# Designing a nanobody against a Novosphingobium receiver domain, one trial at a time

The target is the response regulator receiver domain-containing protein from Novosphingobium; the sequence used may be one domain of it.

Target sequence: MHIDSHSSGLSALVVDDNGLIALDTREVLIELGFPEVHIAADGGEALARLAHRSYDWALVDGTLKGGDLECVVGRLDEKGIPLVFVCSQPDGSDIAVERDGRLFIARPYGKKNLAALILPSA

Starting nanobody sequence: QVQLQESGGGLVQAGGSLRLSCAASAALSRILVMGWYRQAPGKERAAAAAAYRGGYTEAADSVKGRFTISRDNAKNTVYLQMNSLKPEDTAVYYCAANSESNLLVWYWGQGTQVTVSS

Computed backbone of the complex, before any changes:
């Protein structure tokens, strides 16, 4: 049976230079129900993918080099792609925080934590 | 656009059970998350339970072990089985689903009242 783009559904982009973390994140997103998850190891790969397609959701390592990070975020915003930043040092007791209109999640995160980022806060 | 139709609310005695249903106008395969939110009088709407397309389910701590969410893809319907109901479970229960085209956009049902008497 041929699956058209309508039935293949949601796609996600994971931008993280840590290959093991990126693969684990991809497997979690697949288990949540994203049938298509792409990994970009750096900003250049992310921008190349975004030049040729869009995504429904993105998880971006906030430790990317500043210029690359700003460019990737700018392109995601341009396309209206919701995104969450990954940080390596949490700011408080919560694994996920909102700061300056952006959502951050701290490592380590699991399926429950990623799932919560999709739900409406109120 | 996704349209959601709730049913199954009503009045029940404490300790009783109810099963809520939410039929979706779009195939569940195109909806990443469907869930149940509730709003008690004077309180903000809060998540009660959620079912993800991949099979993962979640329930709020206050209802964990008592509420079970399930999906029936053949009927495009999500159910909330509510057992051991307490007066504090009294609320309007809303079905919610995300938009396939923008995961930050959510569609909501009209709500169904659940009233648990002591």
């Amino acid at each position: 049976m041929h699956i058209d783009s309508h039935s293949s559904g949601l796609s996600a982009l994971v931008v993280d230079d840590n290959g093991l973390i990126a693969l684990d994140t991809r497997e979690v997103l697949i288990e949540l129900g994203f049938p298509e998850v792409h990994i970009a190891a750096d900003g250049g790969e992310a921008l190349a993918r975004l030049a040729h397609r869009s995504y429904d959701w993105a998880l971006v390592d906030g430790t990317l080099k500043g210029g690359d990070l700003e460019c990737v975020v700018g392109r995601l915003d341009e396309k209206g792609i919701p995104l969450v930043f990954v940080c390596s040092q949490p700011d408080g007791s919560d694994i996920a925080v909102e700061r300056d209109g952006r959502l951050f999640i701290a490592r380590p995160y699991g399926k429950k934590n990623l799932a919560a980022l999709i739900l409406p806060s109120a | 656009q996704v349209q959601l139709q709730e049913s199954g609310g009503g009045l029940v005695q404490a300790g009783g059970s109810l099963r809520l249903s939410c039929a979706a106008s779009a195939a569940l395969s195109r909806i990443l998350v469907m869930g149940w939110y509730r709003q008690a009088p004077g309180k903000e709407r809060a998540a009660a339970a959620a079912a993800y397309r991949g099979g993962y389910t979640e329930a709020a701590d206050s209802v964990k072990g008592r509420f079970t969410i399930s999906r029936d893809n053949a009927k495009n319907t999500v159910y909330l089985q509510m057992n051991s109901l307490k007066p504090e479970d009294t609320a309007v229960y809303y079905c919610a689903a995300n938009s396939e085209s923008n995961l930050l956009v959510w569609y909501w049902g009209q709500g169904t009242q659940v009233t648990v008497s002591s």

Every structure and every effect on binding described here comes from computation, not from an experiment.

## Trial 1: G54->S/E100->P

The starting nanobody is the first current lead, with residues counted sequentially along the chain. G54 is in CDR2 and E100 in CDR3. What happens when G54 becomes serine and E100 becomes proline?

Prediction: binding is much weaker, and the current lead stays. In the lead, the backbone of G54 hydrogen-bonds to the backbone of target L32, while E100 only grazes target L10. With both substitutions, the model no longer settles on a reliable placement, so the new contacts cannot be read. A likely reason is that proline restricts the CDR3 backbone, but the pair was tested together and either change could be responsible.

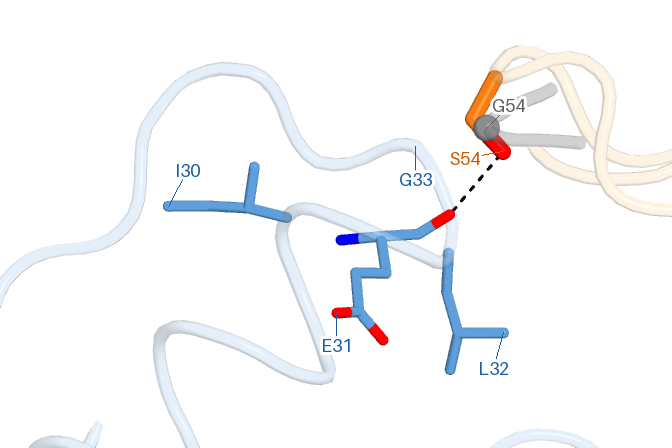
Close-up of G54->S near target residues I30, E31, L32 and G33, with the old side chain gray, the new one orange and the target blue. These views use one predicted model apiece and draw its polar contacts as dashes; the description keeps to bonds found in a majority of the models.

## Trial 2: E100->R/N102->Y

Both positions are in CDR3, at the edge of the contact area: E100 lightly meets target L10, and N102 lightly meets target P82. Does a positive charge at 100 plus an aromatic ring at 102 help?

Prediction: this pair underperforms the current lead by a wide margin in silico, so the lead is kept. R100 does find partners, resting against target L10 and forming a salt bridge with target D56. Y102 still makes only light contact, now with target G80 and P82. Meanwhile L103 loses its contacts with target L10 and F34, and R53 loses its packing on target G33. The new charge pair probably does not repay the loss of nonpolar contact next door.

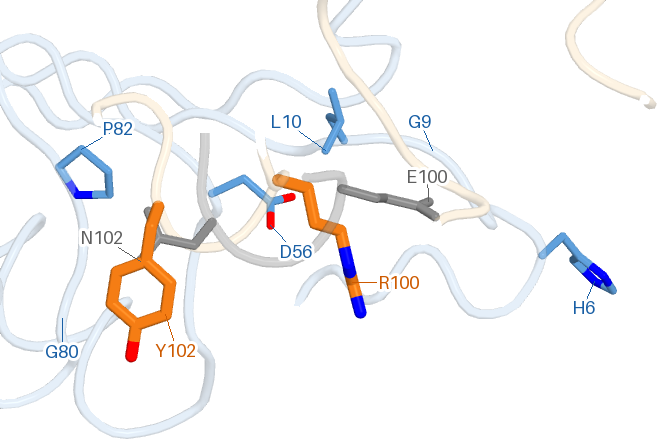
Close-up of E100->R/N102->Y near target residues L10, D56, G80 and P82.

## Trial 3: L32->A/Y56->K

L32, in CDR1, packs against target L10, G33, F34 and I118. Y56, in CDR2, packs against target L32, K111 and A115. Can the interface accept a smaller residue at 32 and a lysine at 56?

Prediction: no; predicted binding drops sharply and the current lead is unchanged. The modelled complex loses its definition, so there are no dependable new contacts to compare. Two plausible costs coincide: alanine offers much less nonpolar surface than leucine, and K56 would bring a positive charge toward target K111. The trial cannot separate them.

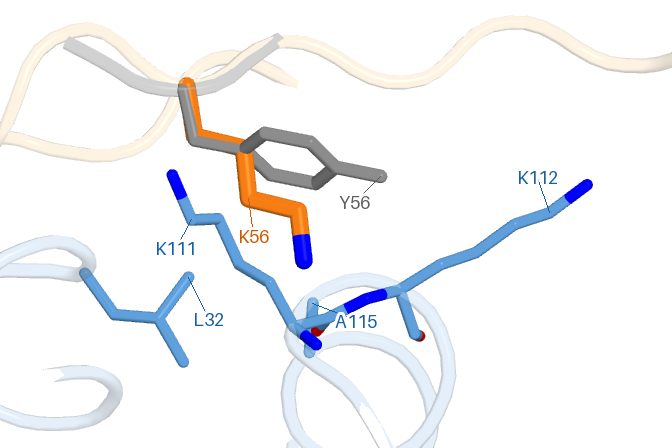
Close-up of Y56->K, laid onto the earlier pose, near target residues L32, K111, K112 and A115.

## Trial 4: Y52->G/S101->T

Y52 is in CDR2, where it packs on target L32 and A115, and its side chain hydrogen-bonds to the backbone of A115. S101, in CDR3, has only slight contact with target D56. What if Y52 loses its side chain while S101 gains a methyl group?

Prediction: the double variant is far weaker in silico, and the lead holds. No trustworthy binding arrangement emerges. Since S101 contributes little contact to begin with, the loss of the tyrosine side chain is the likelier cause, though the pairing leaves that unproven.

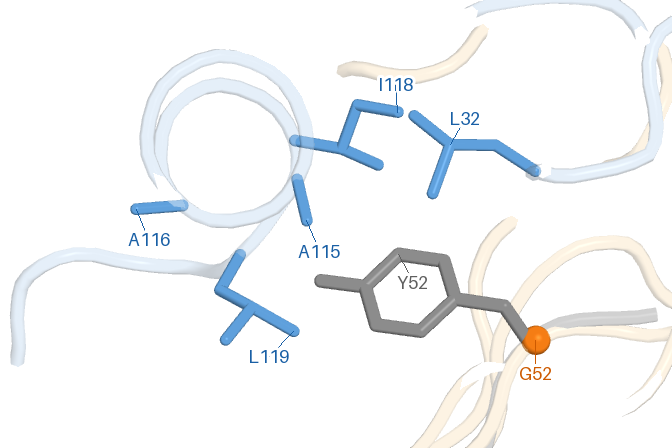
Close-up of Y52->G, laid onto the earlier pose, near target residues L32, A115, I118 and L119.

## Trial 5: R30->L/Y52->P

R30, in CDR1, has no steady contact with the target in the current lead; Y52 makes the contacts just described. Would leucine at 30 and proline at 52 be tolerated?

Prediction: they would not. Predicted binding is much weaker, and the lead remains in place. Again the model gives no clear placement for the variant. Proline lacks the aromatic ring and hydroxyl of tyrosine, which may explain much of the drop, but a contribution from R30->L cannot be excluded.

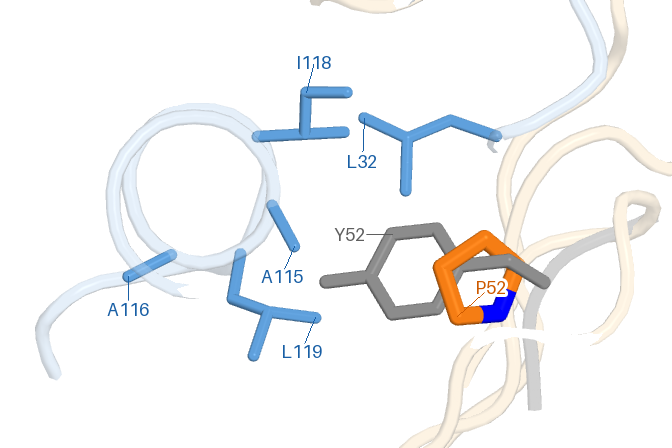
Close-up of Y52->P, laid onto the earlier pose, near target residues L32, A115, I118 and L119.

## Trial 6: R53->K/G54->N

These CDR2 neighbors both meet the target's L32 and G33 region. R53 bonds through its backbone to the backbone of target L32, and its side chain bonds to the backbone of target G33 and packs there. G54 adds its own backbone bond to target L32. Can lysine and asparagine replace them?

Prediction: the pair falls far short of the current lead in silico and is set aside. The computed pose is too uncertain to show which bonds survive. One possibility is that any side chain at 54 crowds a spot suited to glycine; the trial alone does not show whether 53 or 54 matters more.

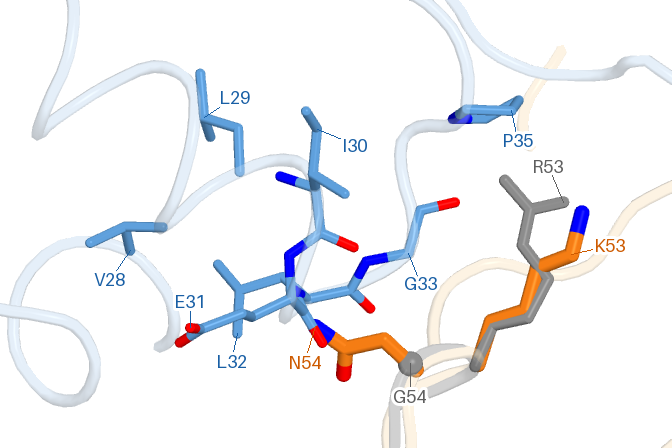
Close-up of R53->K/G54->N near target residues I30, E31, L32 and G33.

## Trial 7: Y52->F/R53->K

Here position 52 keeps its aromatic ring but loses the hydroxyl, while R53 again becomes lysine. Is the lost hydrogen bonding affordable?

Prediction: yes, as binding is predicted to be stronger, and this variant becomes the new lead. F52 gives up the side-chain bond to the backbone of target A115 but packs on target L32, A115, I118 and L119, a broader set than before. K53 loses the bonds R53 made and only skims target G9, L10, L32 and G33. The likely gain is from a fully nonpolar ring on a largely nonpolar patch, although the two substitutions were not tested apart.

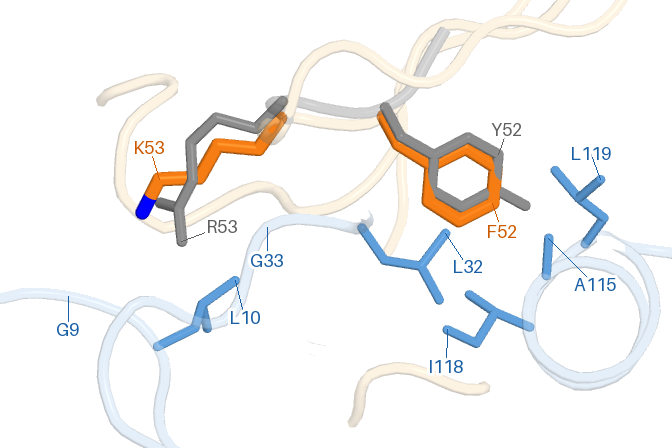
Close-up of Y52->F/R53->K near target residues L32, G33, A115, I118 and L119.

## Trial 8: R30->N/L32->F

In the new lead, R30 forms a salt bridge with target D56, and L32 packs on target L10, G33, F34 and I118. Both are in CDR1. What follows from giving up the charge at 30 and placing an aromatic ring at 32?

Prediction: the variant outperforms the lead in silico and replaces it. N30 has no lasting target contact, so the salt bridge is gone. F32 keeps all of L32's contacts and adds target L32. Elsewhere, binder E58 and D61 now form salt bridges with target K112, while W106 loses its contact with target I118. The larger nonpolar side chain at 32 plausibly helps, but the new charge pairs may contribute too.

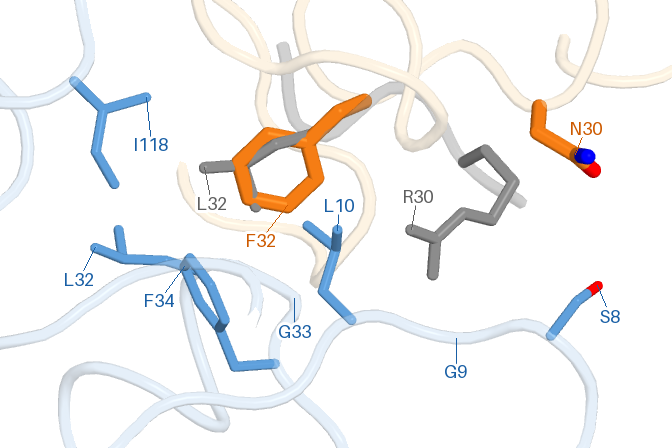
Close-up of R30->N/L32->F near target residues L10, L32, G33, F34 and I118.

## Trial 9: G54->Y/Y56->K

G54 still bonds through its backbone to target L32, and Y56 still packs on target L32, K111 and A115. Could the aromatic ring move from 56 to 54, with lysine left at 56?

Prediction: binding is much weaker by computation, and the lead stays. The model cannot place this variant with confidence. Lysine at 56 would again face the positive charge of target K111, a reasonable suspect, while the bulk of tyrosine at 54 is another.

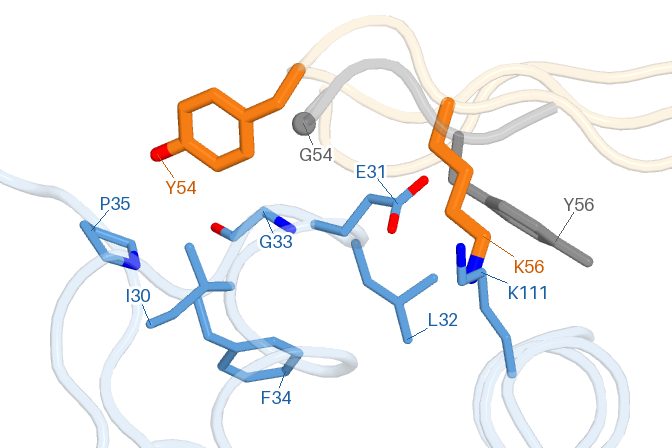
Close-up of G54->Y/Y56->K, laid onto the earlier pose, near target residues E31, L32, G33 and K111.

## Trial 10: F32->D/F52->L

Both phenylalanines lie on nonpolar target surface: F32 on L10, L32, G33, F34 and I118, and F52 on L32, A115, I118 and L119. What if one becomes charged and the other loses its aromatic ring?

Prediction: the variant underperforms badly in silico, leaving the lead as it was. Its predicted pose is unreliable. A negative charge at 32 suits such nonpolar surroundings poorly, which probably accounts for at least part of the loss; the share due to F52->L is unknown.

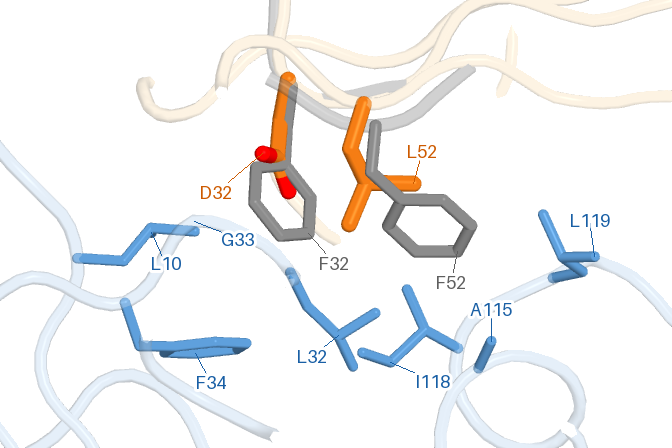
Close-up of F32->D/F52->L, laid onto the earlier pose, near target residues L10, F34, A115, I118 and L119.

## Trial 11: N30->D/L103->M

N30 has no steady contact with the target. L103, in CDR3, packs on target L10, F34 and W57. Does it matter if 30 becomes acidic and 103 becomes methionine?

Prediction: hardly; the variant is about level with the lead, which is therefore retained. D30 still finds no steady partner. M103 keeps target F34 and W57 but loses L10. Y56 gains a backbone-to-backbone bond with target E31, while E58 loses its salt bridge and packing with target K112. Methionine is also nonpolar and of similar size to leucine, which fits the small effect.

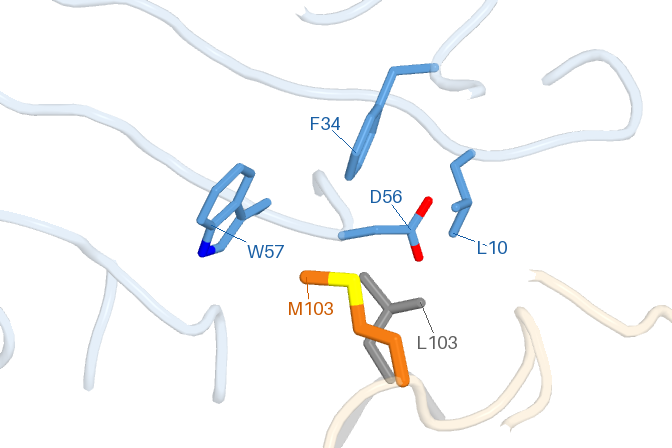
Close-up of L103->M near target residues L10, F34, D56 and W57.

## Trial 12: F32->L/F52->V

This trial returns position 32 to its original leucine and puts the smaller, branched valine at 52. Are nonpolar side chains enough without the aromatic rings?

Prediction: apparently not in this combination, since predicted binding is far weaker and the lead is kept. No well-defined pose is available for reading contacts. Leucine at 32 served in an earlier lead that had F52, so the reduced surface of valine at 52 is a tempting explanation, but not an isolated one.

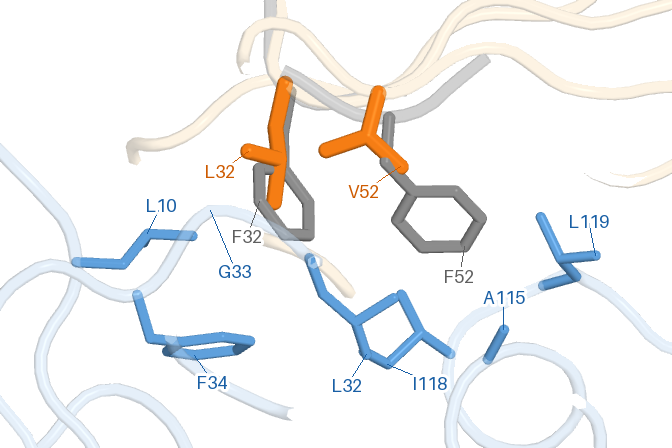
Close-up of F32->L/F52->V, laid onto the earlier pose, near target residues L10, L32, F34, I118 and L119.

## Trial 13: A50->L/L103->Y

A50, in CDR2, packs on target L119; L103 packs on target L10, F34 and W57. Would larger side chains at both positions extend the contact?

Prediction: the result is a large loss in silico, and the lead does not change. L50 makes less contact with target L119 than alanine did. Y103 leaves its three former partners for target P120. F32 also loses target L32 and F34, and Y37 loses its side-chain bond to the backbone of P120. New contacts appear, including V33 on target L119 and backbone bonds from G55 and Y56 to target E31, yet they do not compensate. The added bulk probably displaces neighboring contacts.

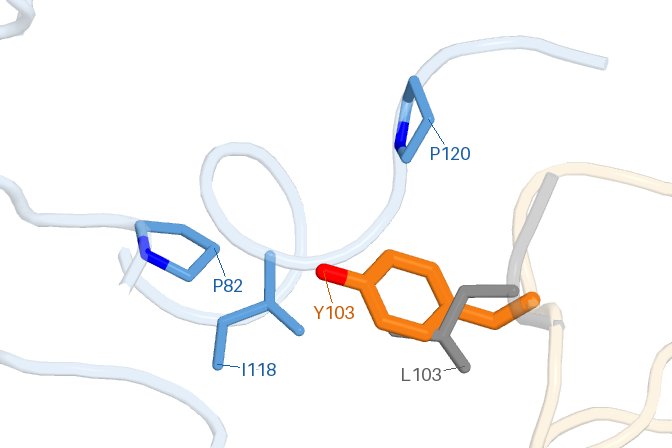
Close-up of L103->Y, with the old binder laid onto the new pose, near target residues P82, I118 and P120.

## Trial 14: L104->N/W106->Y

In CDR3, L104 packs on target P82, and W106 packs on target L119 and P120. What does a polar residue at 104 and a smaller aromatic one with a hydroxyl at 106 do?

Prediction: binding is stronger in the model, and this variant takes over as the lead. N104 no longer holds a steady target contact. Y106 keeps target L119 and P120, and its side chain adds a bond to the backbone of I118. G55 and Y56 each gain a backbone bond with target E31. In exchange, Y37 loses its bond to P120, A50 its packing on L119, and E58 its packing on K112. Tyrosine's mix of aromatic ring and polar hydroxyl is a plausible source of the gain, though L104->N came with it.

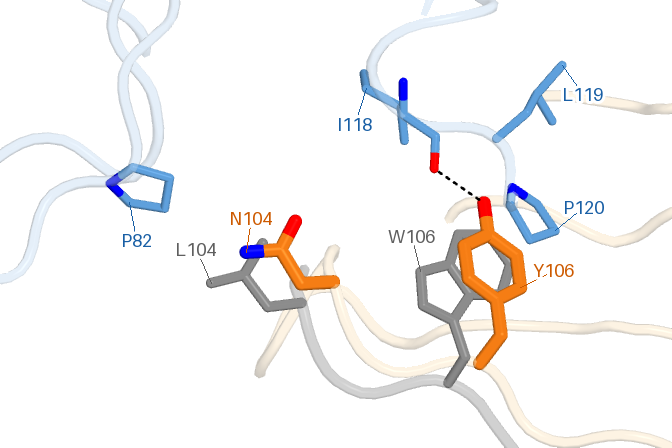
Close-up of L104->N/W106->Y near target residues P82, I118, L119 and P120.

## Trial 15: G54->N/E100->A

G54 still makes its backbone bond to target L32, and E100 now packs on target L10. Can asparagine add something at 54 while 100 is cut back to alanine?

Prediction: the variant is weaker than the lead in silico, so it is not carried forward. N54 does gain contacts: its side chain bonds to the backbone of target E31 and it packs on G33. But the backbone bond to target L32 disappears, as do those from G55 and Y56 to E31. A100 scarcely reaches target L10, and F32 loses target L32. Contacts regained by Y37, A50 and E58 do not offset this. The likely lesson is that a new polar contact at 54 costs more backbone bonding than it returns, with E100->A as a possible contributor.

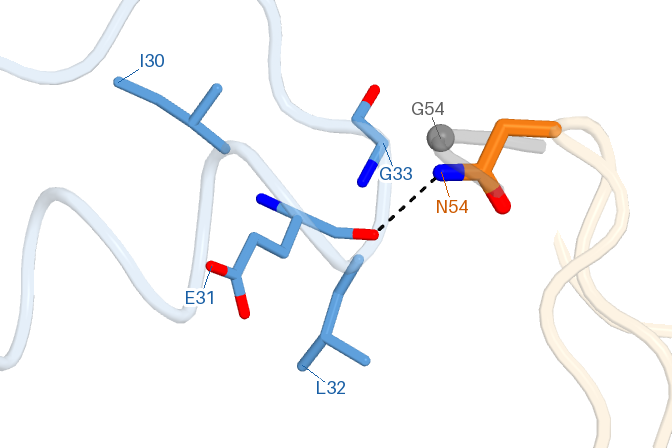
Close-up of G54->N near target residues I30, E31, L32 and G33.

## Trial 16: K53->H/L103->A

K53 has only faint contact with target L32, whereas L103 packs on target L10 and F34. What if 53 becomes histidine and 103 shrinks to alanine?

Prediction: binding is far weaker by computation, and the current lead survives. The variant has no dependable pose. Alanine's small side chain offers less nonpolar contact than leucine, making it the likelier culprit, but K53->H was not tested alone.

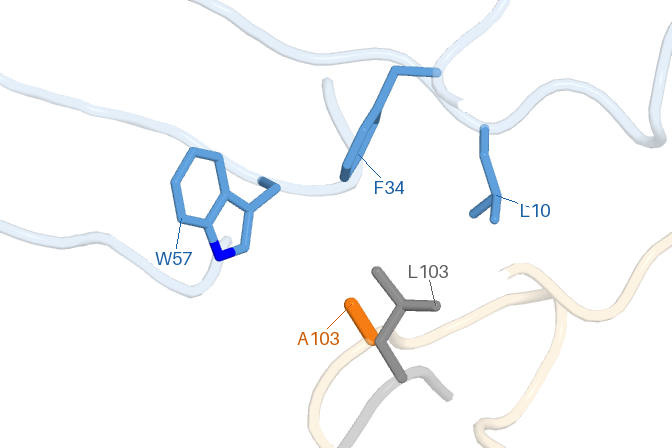
Close-up of L103->A near target residues L10, F34 and W57.

## The final design

The lead from trial 14 is the overall best. It carries R30->N/L32->F/Y52->F/R53->K/L104->N/W106->Y and outperforms the starting design by a wide margin in silico, with a confidently predicted interface.

Final nanobody sequence: QVQLQESGGGLVQAGGSLRLSCAASAALSNIFVMGWYRQAPGKERAAAAAAFKGGYTEAADSVKGRFTISRDNAKNTVYLQMNSLKPEDTAVYYCAANSESNLNVYYWGQGTQVTVSS

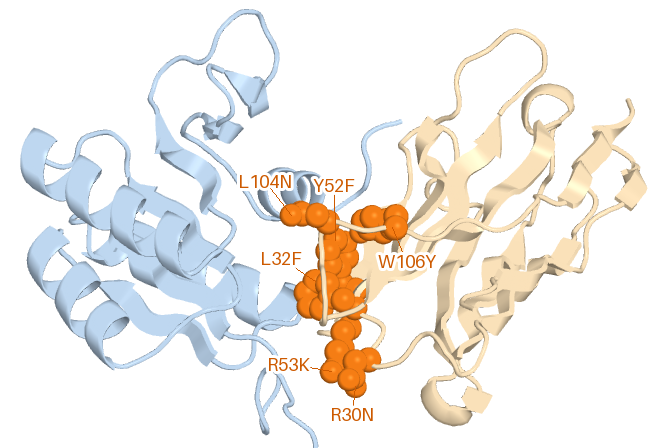
The whole final complex, with the target pale blue, the binder pale orange and the side chains that differ from the start shown as orange spheres.

## What this target wants from a binder

The predictions favor a nonpolar, largely aromatic core. F32 covers target L10, L32, G33, F34 and I118, and F52 covers target L32, A115, I118 and L119. Leucine at 32 also supports a workable design, but the trials with alanine or aspartate there fare badly. At 52, an aromatic ring looks important: trials with glycine, proline, leucine or valine all lose heavily, each alongside another substitution.

At 103, a medium-sized nonpolar side chain suits target L10 and F34. Leucine and methionine perform similarly, while the trials with tyrosine or alanine do poorly. At 106, tyrosine combines packing on target L119 and P120 with a bond to the backbone of I118.

Glycine is favored at 54, where its backbone meets target L32; serine, asparagine and tyrosine all appear in weaker variants. Tyrosine is the better-supported choice at 56, because both trials with lysine, which would sit near target K111, fail. Keeping E100 is also sensible: proline, arginine and alanine each appear in losing pairs, although the contacts do not fully explain why.

Positions 30 and 104 seem more forgiving, since asparagine is accepted at both without steady target contact. Lysine at 53 is acceptable in the final setting despite its faint contact. Most substitutions were tested in pairs, so these are preferences to test one at a time, and whether the final design truly binds remains unknown.